Biochemist: The target is a bacterial transmembrane protein, possibly just one domain of it, and the site is a mostly helical surface.

The target sequence is: MNNYVVAPDTIVEFWWDAGSEKWFSKDEAFDETVRSRFLDIYEQAAEGHLDDWIEEPTGALALVILLDQFPRNMFRGTPRAYATDEKAKKIGLVALERGDHETVSEEINQFLAMPLMHSEDLVDQDACVMWMERVGTEQNIEYAKHHRDIIARFGRFPHRNAVLGRQSTEAEMDYLREGGYSG

The starting minibinder, 63 residues long, is: MTREEVLELVREEAERDGFEFFIHKTFERDRGTAVSIKVIKGDEERSFVALFLANGNFRVVFL

Structural biologist: All structures and binding effects here are computed, with no assay behind them.

Biochemist: The first step is R to D at position 29, in binder strand 1. The start has no reliable pose, so the arginine's contacts are unknown. Any binding penalty?

Structural biologist: Yes, a predicted penalty. The pose remains uncertain, though a negative charge may suit this acid-rich site poorly.

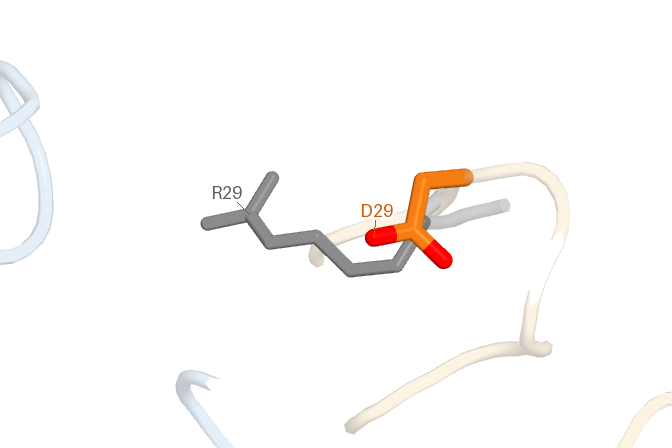
R to D at position 29, with the old binder overlaid on the new pose, old side chain gray and new orange; target residues, otherwise blue, are too distant to draw. Dashes in these pictures mark polar contacts in a single prediction; the text goes by what most predictions agree on, which may be fewer bonds.

Biochemist: Back on the start, with contacts still unknown, is binding impaired by V to A at position 61, in strand 4?

Structural biologist: Yes, it's predicted to be impaired. Alanine offers less hydrophobic surface, but there is no trustworthy pose to support that explanation.

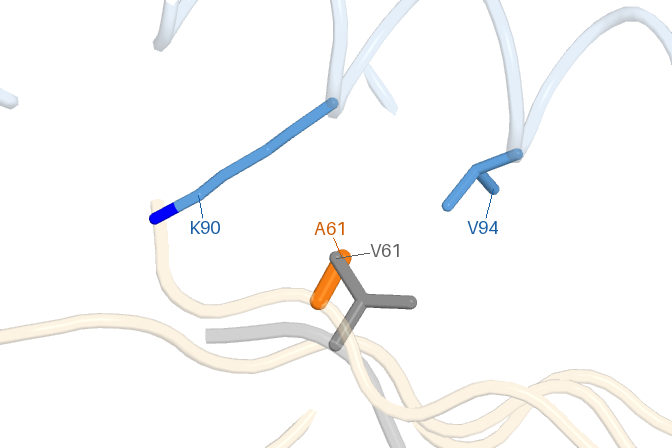
V to A at position 61, with target K90 and V94.

Biochemist: Would F to I at position 27, in strand 1 and also without known contacts, change binding relative to the start?

Structural biologist: Yes, predicted binding is stronger, making this the running best. A credible pose appears, with I27 against target E55. A beta-branched side chain may suit the strand and fit better than the ring.

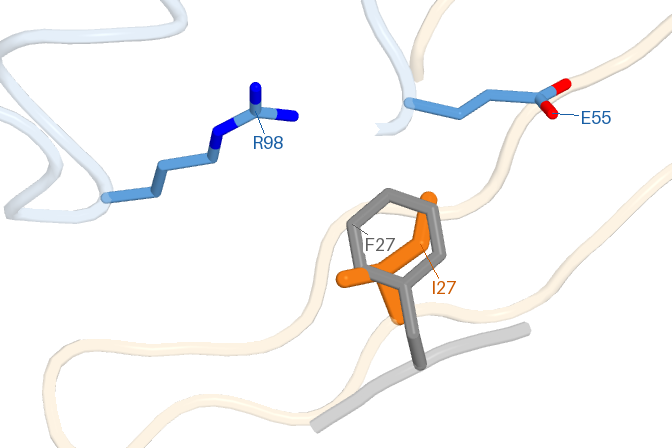
F to I at position 27, with target E55 and R98.

Biochemist: Binder V61 now rests on target K90 and V94. Sort V to L at position 61: stronger binder, weaker binder, or no change?

Structural biologist: A far weaker binder, as modelled, and the pose becomes unreliable. Since alanine also loses, valine's size and shape probably both matter.

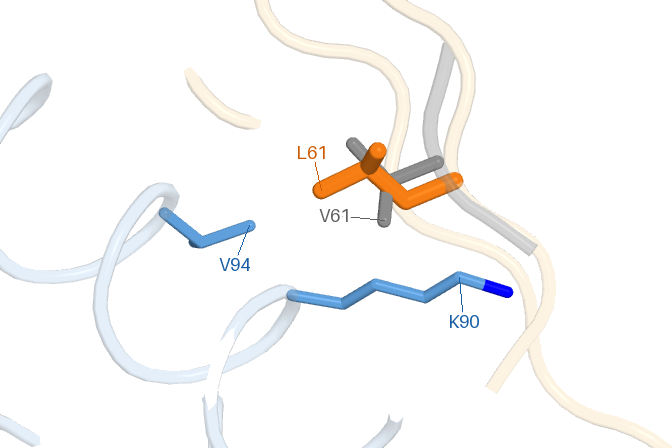
V to L at position 61, with target K90 and V94.

Biochemist: Binder L53, in strand 3, lies against target E97. Any penalty from L to A at position 53?

Structural biologist: Yes, a computed penalty. The binder's placement turns uncertain, perhaps because alanine is too short to supply that packing.

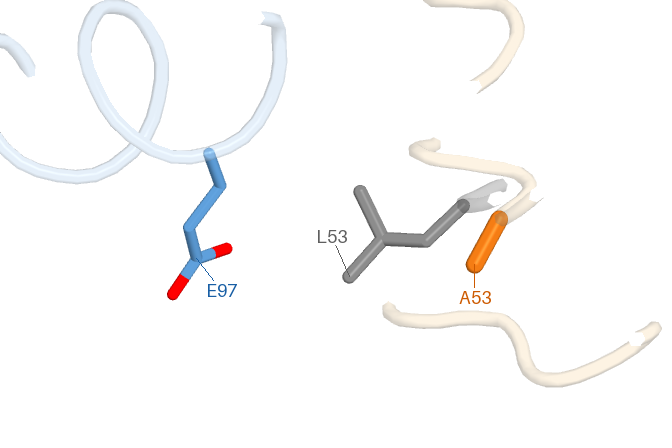
L to A at position 53, with target E97.

Biochemist: Binder S47, in strand 3, touches and hydrogen-bonds to target D51. Is binding impaired by S to K at position 47?

Structural biologist: Yes, severely, in the prediction, and no dependable pose remains. Lysine complements aspartate's charge, but probably cannot fit where serine makes its short-range bond.

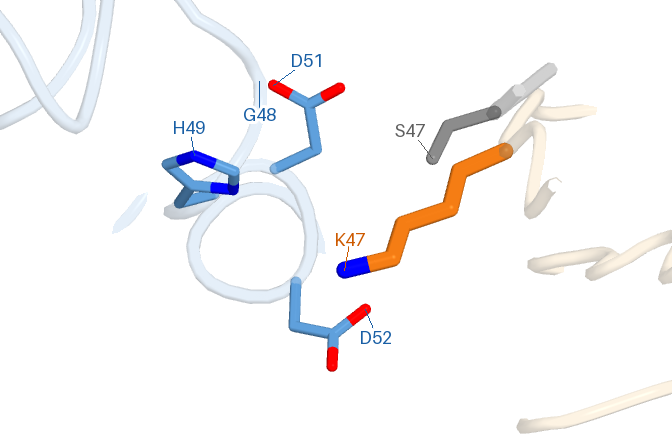
S to K at position 47, with target G48, H49, D51 and D52.

Biochemist: Binder H24, in strand 1, hydrogen-bonds to target E55. With H to R at position 24, would it bind any differently from the running best?

Structural biologist: Yes, more strongly by prediction, so the mutation is kept. R24 lies against target D52 and forms a salt bridge with E55; a long cation plausibly suits this acidic patch. Meanwhile, binder R29 switches its bridge from target E56 to D100, and binder K38 loses one with D52.

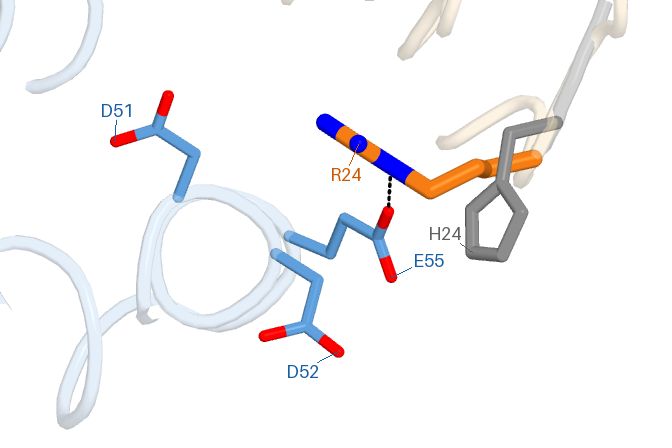
H to R at position 24, with target D51, D52 and E55.

Biochemist: Binder A34, in strand 2, only grazes target R98. Which bin for A to L at position 34: stronger, weaker or unchanged?

Structural biologist: Stronger, as computed, and it carries forward. Leucine packs against R98, probably using the nonpolar stretch of that arginine. Binder R59 gains contact with target E97, and binder R29 returns from D100 to E56. Binder R24 and K25 lose their bridges to E55 and E56, respectively.

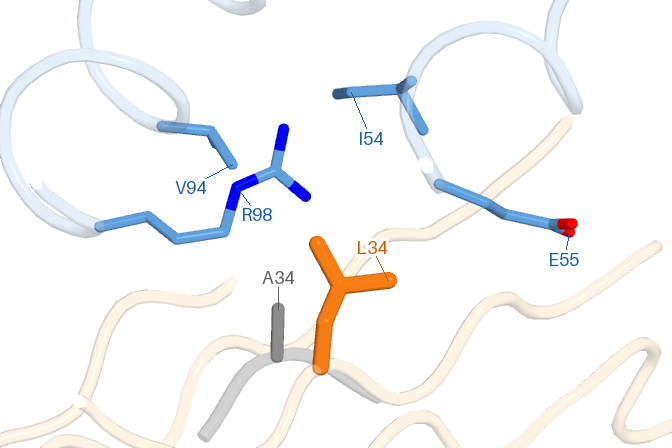
A to L at position 34, with target I54, E55, V94 and R98.

Biochemist: Binder L51, in strand 3, nestles against target V94, E97 and R98. Any penalty from L to F at position 51?

Structural biologist: Yes, a penalty is predicted. The ring keeps E97 and R98 but loses V94, although binder R31 picks up contact with R98. A flat aromatic seems to fit less well than leucine.

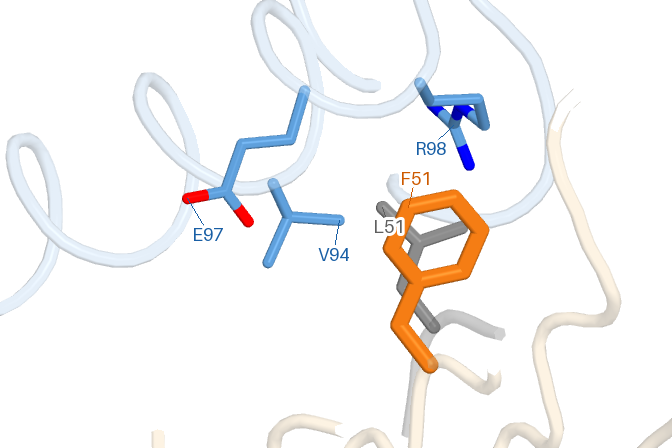
L to F at position 51, with target V94, E97 and R98.

Biochemist: On the same strand, V49 contacts target I54 and V94. Is binding impaired by V to L at position 49?

Structural biologist: Yes, modelled binding is greatly impaired. Leucine retains only I54, and binder L34 comes off target R98. That happens despite binder R24 bridging to D52 and E55 and binder R59 reaching L93. The extra length may disturb how the sheet sits.

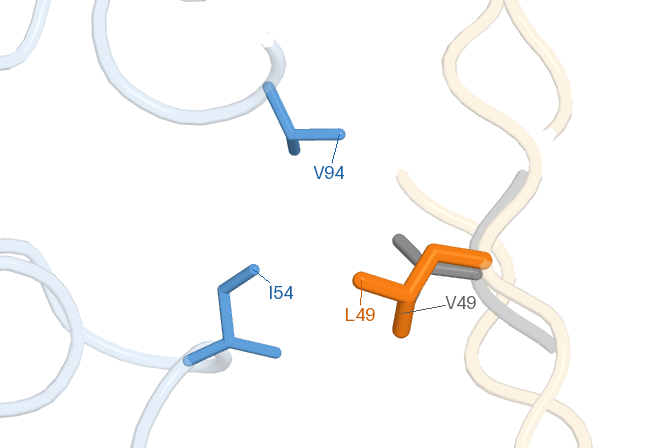
V to L at position 49, with target I54 and V94.

Biochemist: Binder F62, in strand 4, makes a backbone hydrogen bond to target K90. Would F to Y at position 62 make any difference?

Structural biologist: Essentially none to predicted binding, so phenylalanine stays. The bond persists, presumably because a backbone contact is indifferent to the added hydroxyl.

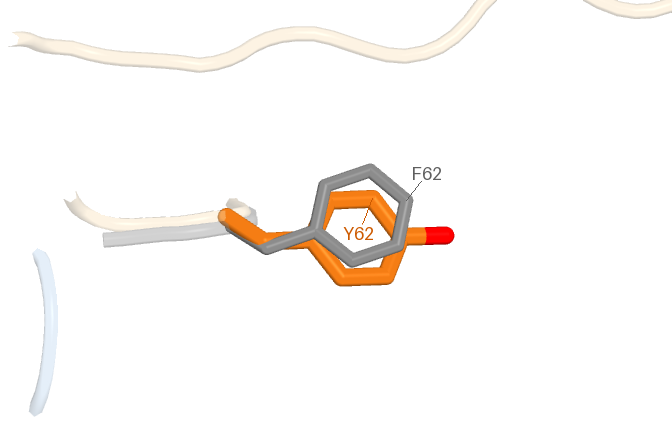
F to Y at position 62, with no target residue near enough to draw.

Biochemist: Binder I27 leans on target E55. Is I to K at position 27 a stronger binder, a weaker one, or neither?

Structural biologist: Weaker, by prediction. Lysine trades that packing for a salt bridge with target E56, while binder R24 bridges to D52 and E55. Isoleucine's compact, nonpolar shape apparently outweighs those charge pairs.

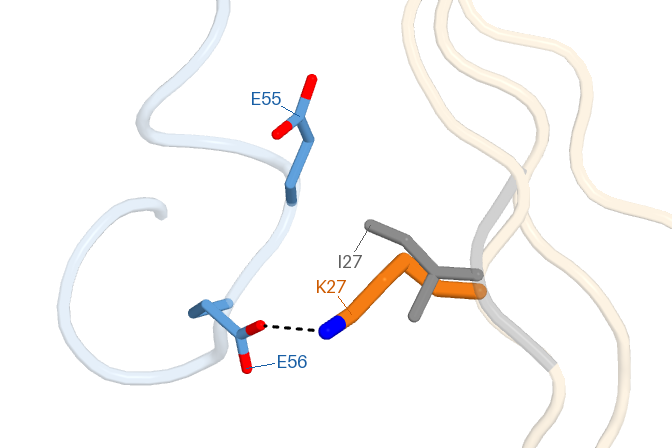
I to K at position 27, with target E55 and E56.

Biochemist: Any penalty from L to V at position 51, where leucine meets target V94, E97 and R98?

Structural biologist: Yes, a large computed penalty. Valine merely brushes V94, and binder R59 loses its packing against E97. With phenylalanine also worse, the position seems to need leucine's reach as well as its shape.

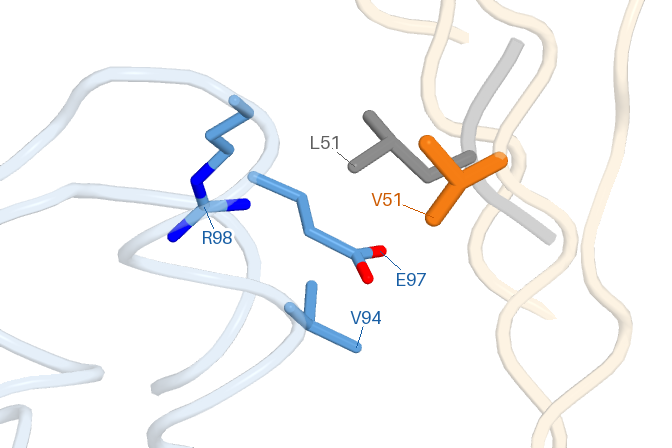
L to V at position 51, with target V94, E97 and R98.

Biochemist: Binder L34 sits against target R98. Is binding impaired by L to M at position 34?

Structural biologist: Yes, it's expected to be far weaker. Yet methionine touches both E55 and R98, and binder R24 bridges to D52 and E55. The contacts don't explain the loss; methionine's flexibility is one possible cost.

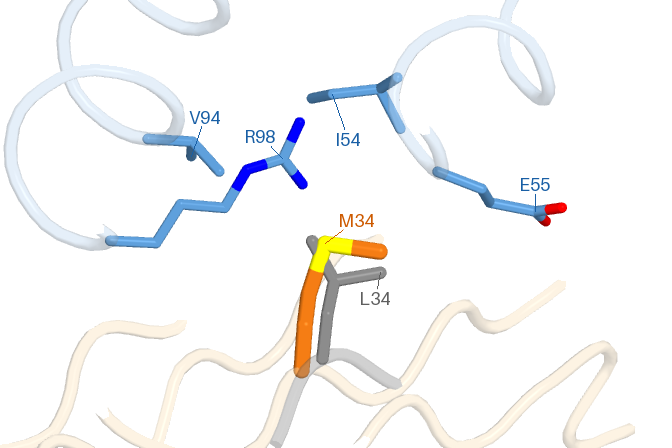
L to M at position 34, with target I54, E55, V94 and R98.

Biochemist: Binder G32, in strand 2, has no consistent target contact. Would G to Y at position 32 bind any differently from the running best?

Structural biologist: Yes, more strongly as modelled, and it becomes the running best. Tyrosine lies against target R98, and aromatic rings often pair well with arginine. Binder R59 reaches target L93 and binder R24 bridges to D52 and E55, but those contacts also arise in losing variants, so the ring is the likelier cause.

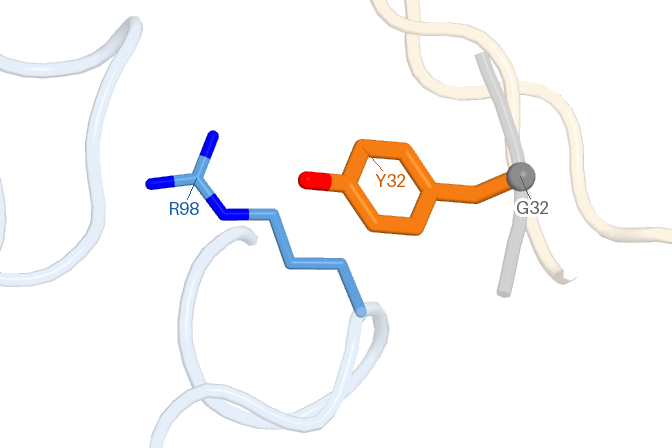
G to Y at position 32, with target R98.

Biochemist: Binder E45, in strand 3, makes no lasting contact with the target. Sort E to K at position 45: stronger, weaker or no change?

Structural biologist: No real change is predicted, so glutamate stays. Lysine finds no steady partner either, which may explain it, although binder K38 gains a bridge to target D52.

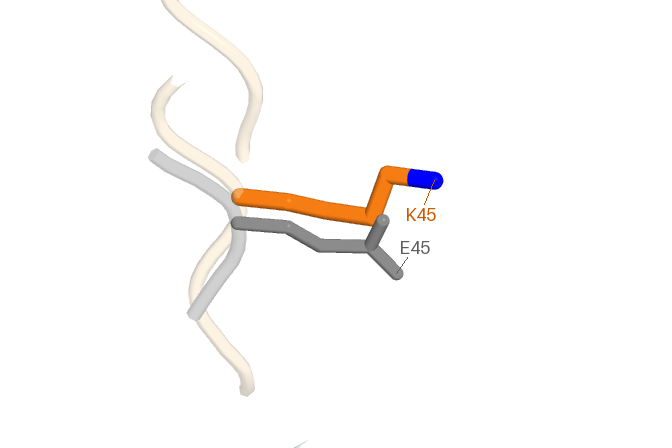
E to K at position 45, with no target residue near enough to draw.

Biochemist: Which design is best overall?

Structural biologist: The one combining F to I at position 27, H to R at position 24, A to L at position 34 and G to Y at position 32. Its predicted binding is far better than the start's, with a confidently modelled interface.

Its sequence is: MTREEVLELVREEAERDGFEFFIRKTIERDRYTLVSIKVIKGDEERSFVALFLANGNFRVVFL

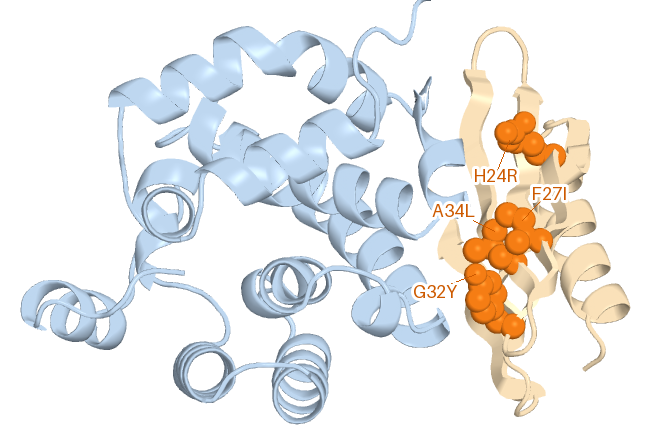
The whole final complex, target pale blue and binder pale orange, with side chains that differ from the start as orange spheres.

Biochemist: So what does this target want from a binder?

Structural biologist: The predictions favor a sheet bearing closely fitted hydrophobic side chains: V49 against target I54, L51 against V94, E97 and R98, and V61 against K90 and V94. They also favor leucine at binder position 53, and L34 and Y32 covering target R98.

Along the target's acidic patch, they favor a long cation at position 24 for D52 and E55, isoleucine at 27 against E55, and a small hydrogen-bonding serine at 47 for D51. Binder R29, R31 and R59 add salt bridges to target E56, E102 and E97, respectively, and the backbone at 62 bonds to K90. Positions 45 and 62 tolerate the mutations tried.

The predictions argue against resizing the side chains at 49, 51 and 61, trimming 53, or placing methionine at 34 or aspartate at 29. They also disfavor lysine at 27 or 47: even beside acidic residues, a positive charge seems a poor trade for a close fit.